# Shaping a minibinder against a bacterial alpha/beta hydrolase

The surface we want to cover is a patch of helices and loops on a putative bacterial hydrolase or acyltransferase of the alpha/beta hydrolase superfamily. At one end, a loop displays isoleucine, proline and phenylalanine. Beside it, a short helix adds valine, methionine and leucine, and beyond that the surface turns more polar.

Here is the target: MAGIAEQTVTAGKFTWFYRESAPDRTPRESPVVLLHGLPSHGFCWRYLMPTLAEAGFRAIAPDWLGSGRSDKPDRFDFRYTPDAFVAALGDFLDAAGCDRVSIVVQGFLGSVGLQYAQRHPERIERLVVLNAPLSMAARLPWTMRQWGIPFVGDMLTQDPLLVDRTLEGGSGFRIDDRDLATYRAPFLESSAVGRSLLMAVQNMQFAKAMTELDIGWQSWTKPTAIFWGARDPWLDVAAVEAIAAADNIELTKLPDAKHYPQEHWSEDISGDLIDFLRREVG

And here is our starting minibinder, with 92 residues and four helices: MDVKLTEEEKYEFLKDYVEFEDLFENGKDDEAADIVIKVRKKLQNDDDPDEFLKVFEDVLKDHGVDPKEAKEYIKKFRRLVKRLKKKMKEMQ

This is the structural model for those sequences.
């Protein structure tokens, strides 16, 4: 099984941490870039990355700015808006030597990867969506909205157990204590991760971002696969079905999965994901 | 600003939140404000409390909160900010 390497790269004035797995041979031309949601980081892709490498893909899982082990700039240096995250992702991809990529997204904030794809379709070979807000039907759950509220958010985002509550609550299953410790470590090591999370929620421009995505799907033509946990407590599967009516978009429902399918359902996803990524188009 | 805190201090934020929410929901605004001051000290937060109401309103609008529910939260939050400002003035 392919190992997962830990890497850093400086893109503009920010240093990104990312996890990388690669095949023993020359990888397929387009890397697979896997984008985490809130409040996780690239570790959430640990089960899918080796299978992608075994299938011949270079797999790259960055921690967003403000998350995990990437830089956590203050409000003056980074605005934490969707536009800022889209631009920063572009800088990261360039610095990591990526030209054309397939993108996998999951969750809130991971949906910025969808905005990137719609703004830069020339950079995109294939798009894969796990549970993520896709349209104006989506709402930010109250538990996450609280992270942006003054006083409340200051307390909640500094609490390392925020990770336990959110990841286990959203997945519906317990996560191994060692893995939870990996998700907690950035919150324990610094007040900056919590402040970055608060700023990301405050600057999310959620309604505006969801409007952009809604419009963008109407002209979206790249091959797209959606793997959706049908029991997601925050995002209704019905909202994604209209989008999946398009010929270039496939929907696979995971009947028992919830918001974080990659945590407990990677084996149920990996075969179909790899078949999709390998599929010849035209 | 990045503030270094012990693990014990980090795990205490959940306790602070639980205490704050209980006080705030029961209308004990002065005691709830004391929790806010304690947390601000731990985090070395110098933010101007006059901006808190504005930020709170912006967050609710951006996230599509029901207007009736938003009005009630704004009223409660305004009372808290008033208590906080009074306490901070008394500390000078």
């Amino acid at each position: 099984m392919a190992g997962i390497a830990e890497q850093t790269v400086t893109a503009g004035k920010f240093t990104w941490f990312y996890r990388e797995s690669a095949p023993d041979r020359t990888p397929r031309e387009s890397p697979v870039v896997l984008l985490h949601g809130l409040p996780s980081h690239g570790f959430c892709w640990r089960y899918l990355m080796p299978t992608l490498a075994e299938a011949g893909f270079r797999a790259i899982a960055p921690d967003w700015l403000g998350s995990g082990r990437s830089d956590k700039p203050d409000r003056f240096d980074f605005r934490y808006t969707p536009d800022a995250f889209v631009a920063a992702l572009g800088d990261f991809l360039d610095a990591a030597g990526c030209d054309r990529v397939s993108i996998v997204v999951q969750g809130f904030l991971g949906s910025v990867g969808l905005q990137y794809a719609q703004r830069h379709p020339e950079r995109i070979e294939r798009l894969v969506v796990l549970n993520a807000p896709l349209s104006m039907a989506a709402r930010l759950p109250w538990t996450m909205r609280q992270w942006g509220i003054p006083f409340v958010g200051d307390m909640l985002t500094q609490d390392p157990l925020l990770v336990d509550r959110t990841l286990e609550g959203g997945s519906g299953f317990r996560i191994d204590d060692r893995d939870l410790a990996t998700y907690r470590a950035p919150f324990l090591e610094s007040s900056a991760v919590g402040r970055s999370l608060l700023m990301a929620v405050q600057n999310m421009q959620f309604a505006k971002a969801m409007t952009e995505l809604d419009i963008g799907w109407q002209s979206w033509t790249k091959p797209t696969a959606i793997f959706w946990g049908a029991r997601d407590p925050w995002l209704d599967v019905a909202a994604v079905e209209a989008i999946a009516a398009a010929d270039n978009i496939e929907l696979t429902k995971l009947p028992d999965a919830k918001h974080y399918p990659q945590e407990h359902w990677s084996e149920d996803i990996s075969g179909d994901l790899i078949d999709f990524l390998r599929r010849e188009v035209g | 600003m990045d503030v270094k805190l012990t693990e014990e201090e980090k795990y205490e934020f959940l306790k602070d939140y639980v205490e704050f929410e209980d006080l705030f929901e029961n209308g004990k605004d002065d005691e709830a404000a004391d929790i806010v001051i304690k947390v601000r000290k731990k985090l070395q937060n110098d933010d101007d409390p006059d901006e808190f109401l504005k930020v709170f309103e912006d967050v609710l609008k951006d996230h599509g909160v029901d207007p009736k529910e938003a009005k009630e939260y704004i009223k409660k939050f305004r009372r808290l900010v008033k208590r906080l400002k009074k306490k901070m003035k008394e500390m000078q």

The binder's first helix lies across the target's Val152, Met155, Gln158 and Leu188, while its other helices gather around the target loop from Ile149 to Phe151. Every structure and outcome here comes from prediction, and none from experiment. We compare each mutant with the working design, meaning the best one so far.

## 1. Tyr17Phe

We begin in the binder's first helix with Tyr17Phe. The tyrosine hydrogen-bonds to the target's Gln146 and rests against its Val152, Met155 and Leu156.

In this mutant, the binder's predicted hold on the target is far weaker, so we keep tyrosine. No reliable bound arrangement emerges. Since the edit removes only a hydroxyl, the hydrogen bond to Gln146 probably helps to position the binder.

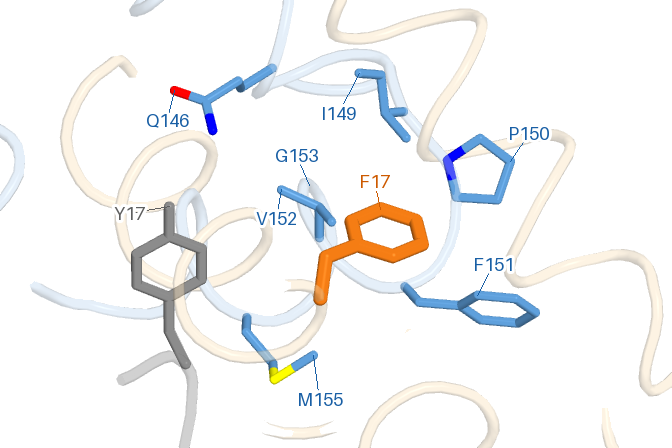
Tyr17Phe is overlaid on the earlier pose, with the old side chain gray, the new one orange, and target residues including Gln146, Val152 and Met155 blue. Here and below, any dashes link polar atoms that lie close in one sampled model; the description keeps to bonds found in a majority of the models.

## 2. Tyr17Val

Tyr17Val puts a small, branched side chain in place of the same tyrosine, which reaches across the target's Val152 and Met155 to Gln146.

Computed against the working design, the outcome is strongly negative for binding, and we drop the edit. Again the binder cannot be placed with confidence. Valine lacks both ring and hydroxyl, so hydrophobic character alone seems insufficient here.

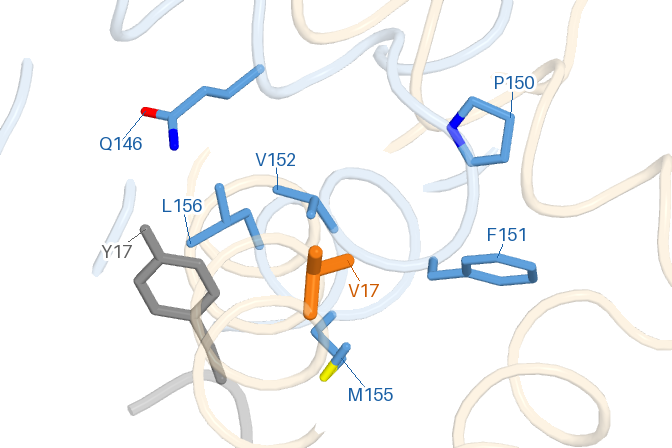
Tyr17Val is overlaid on the earlier pose, near target Gln146, Val152, Met155 and Leu156.

## 3. Phe20Ile

One turn along the helix, binder Phe20 lies against the target's Val152 and Met155. The edit is Phe20Ile.

Against the target, this mutant is predicted to perform far worse than the working design, so phenylalanine stays. We have no trustworthy complex to inspect, but a branched isoleucine plausibly cannot cover those side chains as a flat ring does.

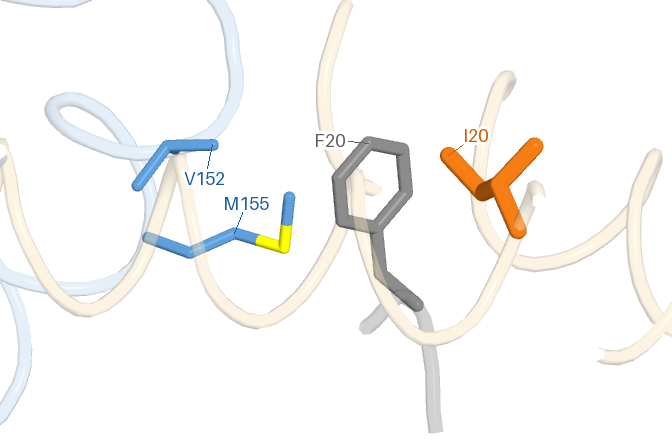
Phe20Ile is overlaid on the earlier pose, beside target Val152 and Met155.

## 4. Lys10His

Now consider Lys10His, also in the first helix. The lysine hydrogen-bonds to the target backbone at Gln158, Phe187 and Ser190, and to the Gln158 side chain. It also touches the target's Pro160 and Leu188.

Taken alone, this edit may well tighten binding, according to the prediction, and it enters the working design. Histidine keeps the bond to the Gln158 backbone and the contacts with Pro160 and Leu188. Meanwhile, binder Asp2 trades a hydrogen bond with target Ser190 for a salt bridge with target Arg195. The gain may come from that bridge, or from a compact, largely neutral ring being easier to bury than a flexible, charged chain.

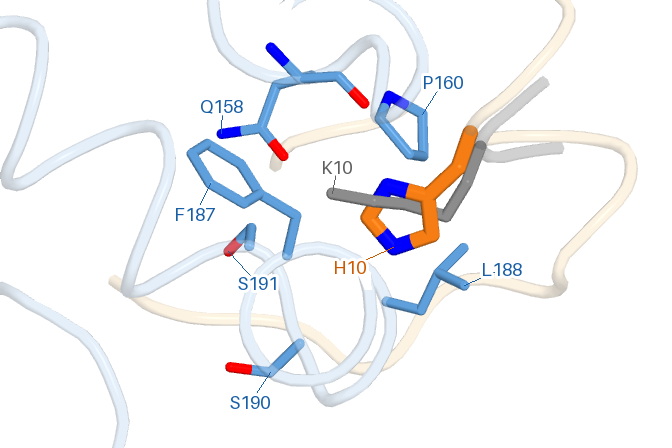
Lys10His is shown among target Gln158, Pro160, Phe187, Leu188 and Ser190.

## 5. Val3Met

In the binder's opening loop, Val3 uses its backbone to hydrogen-bond with target Ser191. Val3Met lengthens the side chain.

In this mutant, the modelled hold on the target is weaker, and we keep valine. The backbone bonds survive, and binder Asp62 even gains a hydrogen bond to the backbone of target Gln205. These contacts do not explain the decline.

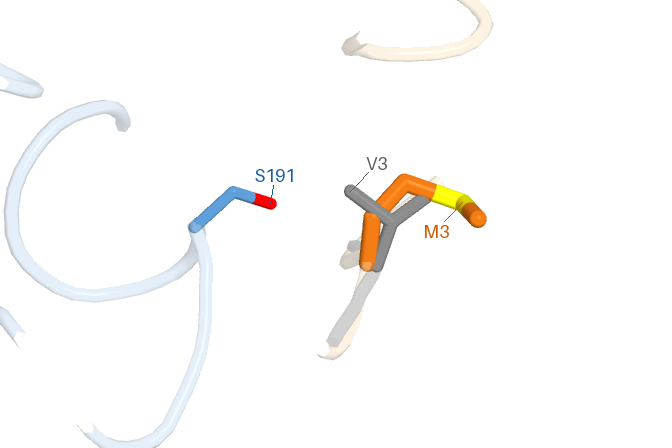
Val3Met is shown beside target Ser191.

## 6. Phe77Asp

Over in the fourth helix, binder Phe77 leans on target Phe151. Phe77Asp replaces its ring with a short acid.

The computed outcome is strongly negative for binding, so the working design stands. Aspartate makes no lasting contact with the target, and binder Val81 also loses touch with Phe151. A charged group that prefers water is probably a poor partner for this hydrophobic loop.

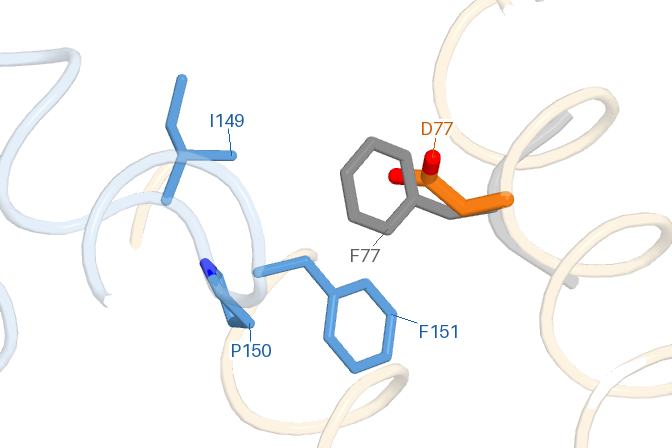
Phe77Asp is shown with target Ile149, Pro150 and Phe151.

## 7. Val3Leu

Val3Leu brings us back to the valine whose backbone pairs with target Ser191.

This mutant is expected to perform worse against the target than the working design, and we set it aside. The bonds to Ser191 persist and binder Met1 adds another, while binder Ile35 loses contact with target Met155. Both leucine and methionine lack valine's branch next to the backbone, which perhaps helps to shape this loop.

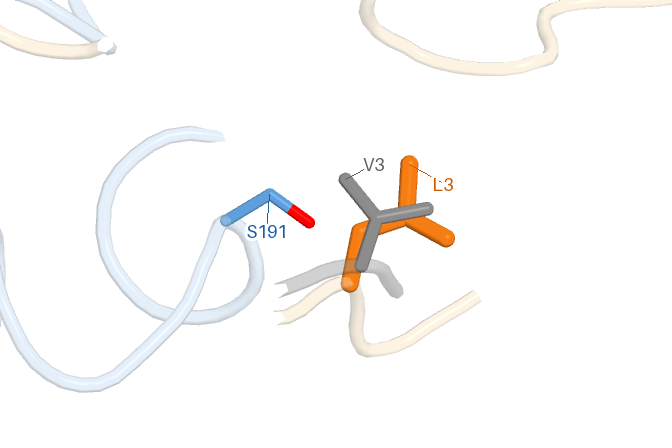
Val3Leu is shown next to target Ser191.

## 8. Phe52Gln

In the third helix, binder Phe52 sits against the target's Pro150 and Phe151. Phe52Gln exchanges the ring for a neutral amide.

On its own, the prediction suggests, this edit may well give tighter binding, and we carry it forward alongside His10. Glutamine touches the same target residues, while binder Val55 loses its contact with Pro150. A ring is apparently unnecessary here, although the contacts offer no clear reason for the gain.

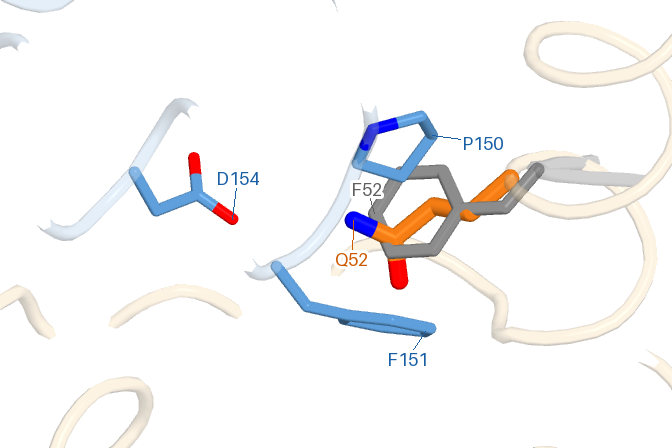
Phe52Gln is shown with target Pro150, Phe151 and Asp154.

## 9. Leu43Phe

Binder Leu43, in the second helix, touches target Gln158. Leu43Phe makes it larger and aromatic.

In this mutant, the predicted hold is much weaker, so leucine remains. The ring reaches the target's Asp154 and Ser191 as well as Gln158, and binder Val55 regains target Pro150. More contact need not help, then. The ring may crowd these polar residues or screen them from water without offering hydrogen bonds in return.

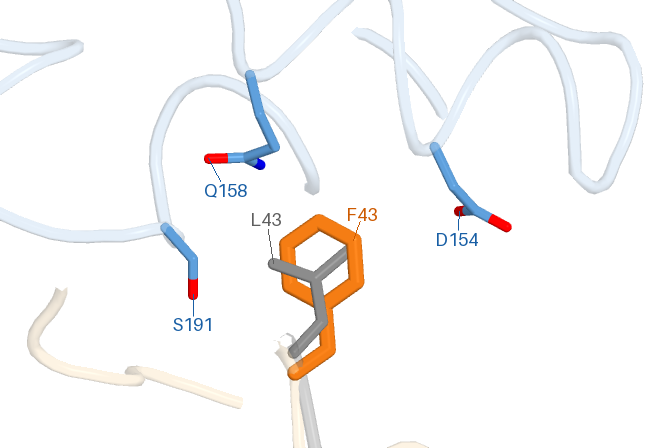
Leu43Phe is shown among target Asp154, Gln158 and Ser191.

## 10. His10Arg

His10Arg changes the histidine that bonds to the backbone of target Gln158 and nestles against the target's Pro160 and Leu188.

Computed against the working design, the outcome is negative for binding, and we retain histidine. Arginine still touches Pro160 and Leu188, but bonds instead to the target's Gln158 side chain and Ser190 backbone. The backbone of binder Met1 also gains a bond to target Arg195. With lysine and arginine both behind histidine, this site seems to prefer a compact ring to a long cation.

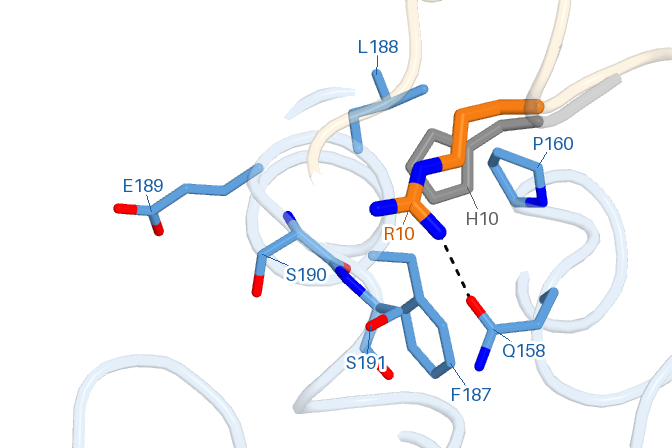
His10Arg is shown with target Gln158, Pro160, Leu188 and Ser190.

## 11. Phe77Met

In the current working design, binder Phe77 touches both Ile149 and Phe151 of the target. Phe77Met substitutes a flexible, nonpolar chain.

Against the target, this mutant is predicted to perform on par with the working design, which keeps its phenylalanine. Methionine holds on to Phe151, and binder Tyr73 picks up Ile149. Set beside the aspartate result, this suggests that hydrophobic bulk matters more here than aromaticity.

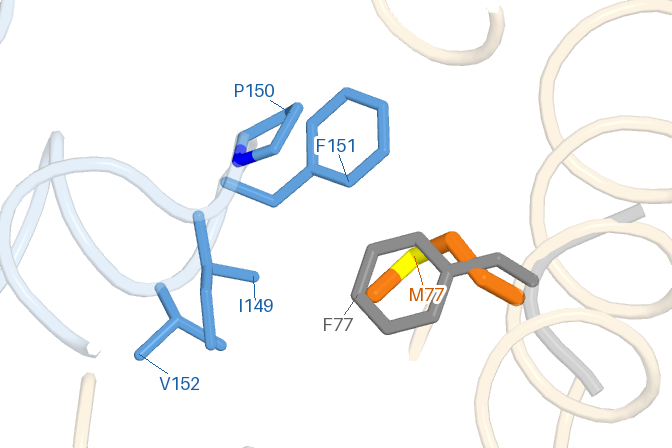
Phe77Met is shown beside target Ile149, Pro150, Phe151 and Val152.

## 12. Phe20Tyr

Phe20Tyr adds a hydroxyl to the binder ring that covers the target's Val152 and Met155.

As modelled, this mutant may well bind about as tightly as the working design, and we do not adopt it. Tyrosine keeps both contacts and adds target Phe151. Elsewhere in the binder, Val55 gains target Pro150, Ile35 loses target Met155, and Phe77 loses target Ile149. The preserved ring probably does the essential work.

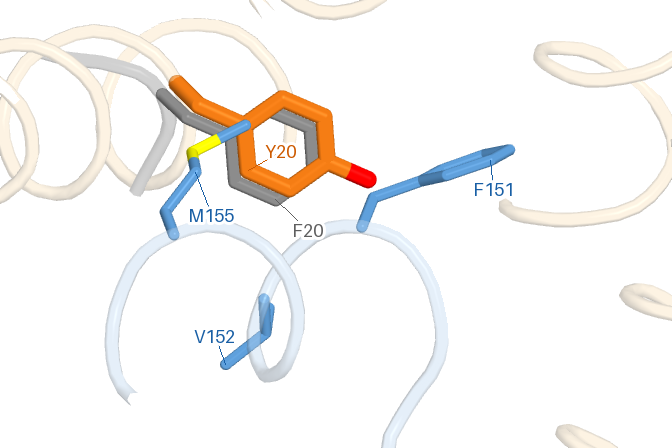
Phe20Tyr is shown with target Phe151, Val152 and Met155.

## 13. Phe20Arg

With Phe20Arg, that same ring over the target's Val152 and Met155 becomes a long, positively charged chain.

In this mutant, the computed hold on the target is far weaker, so we leave the edit behind. Arginine finds no stable partner on the target. Binder Tyr17 loses its bond to target Gln146, and binder Phe77 and Val81 part from target Ile149 and Phe151, respectively. Replacing the ring with a charge seems to unsettle the surrounding interface.

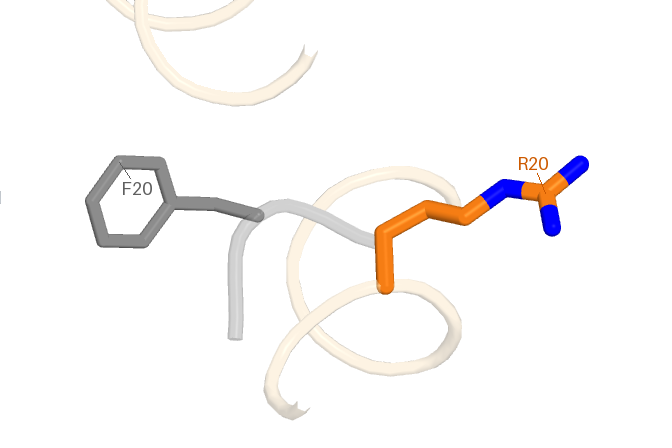
Phe20Arg is shown with the old binder overlaid on the new pose and no target residue near enough to draw.

## 14. Phe56Thr

Binder Phe56, in the third helix, presses against the target's Ile149 and Pro150. Phe56Thr makes it smaller and more polar.

The computed outcome is positive for binding, and the edit joins the working design. Threonine only grazes those residues, but its neighbours rearrange. Binder Val55 regains target Pro150, and binder Val59 meets target Arg145, adding a hydrogen bond from its own backbone. Binder His63 gives up packing against the target's Leu140 and Arg145, and binder Phe77 loses target Ile149. Removing bulk may let this helix settle more comfortably.

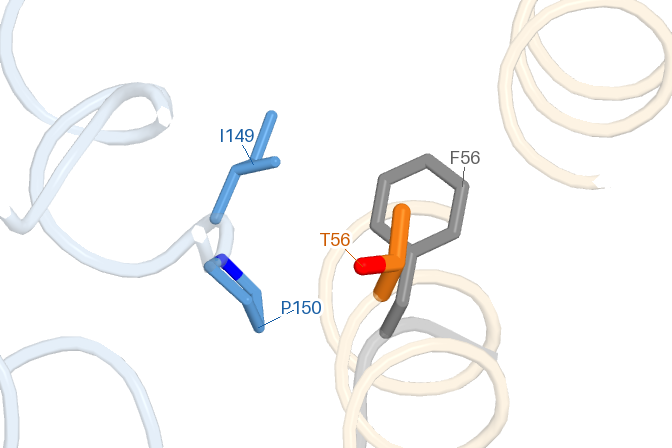
Phe56Thr is shown near target Ile149 and Pro150.

## What this target wants

The best design overall carries Lys10His, Phe52Gln and Phe56Thr. It is predicted to bind far better than the start, with a confidently modelled interface.

Here is its sequence: MDVKLTEEEHYEFLKDYVEFEDLFENGKDDEAADIVIKVRKKLQNDDDPDEQLKVTEDVLKDHGVDPKEAKEYIKKFRRLVKRLKKKMKEMQ

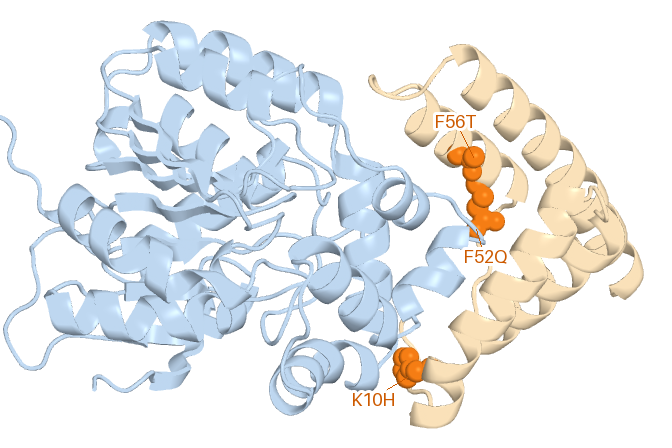
The whole final complex shows the target in pale blue, the binder in pale orange, and the side chains changed by Lys10His, Phe52Gln and Phe56Thr as orange spheres.

The predictions favor a binder anchored by its first helix. That means tyrosine at position 17 to reach target Gln146, phenylalanine or tyrosine at 20 over the target's Val152 and Met155, and histidine at 10 against the backbone of target Gln158.

Around the target's hydrophobic loop, they favor a sizeable nonpolar side chain at binder position 77, either phenylalanine or methionine, but smaller, neutral polar ones in the third helix, with glutamine at 52 and threonine at 56. Valine remains the preferred choice at binder position 3, and leucine at 43.

Within the binder, the predictions argue against longer chains at 3, long cations at 10 and a bulky ring at 43. They also weigh heavily against losing the hydroxyl at 17 or the ring at 20, and against pointing a charge from 20 or 77 at the target's hydrophobic patch.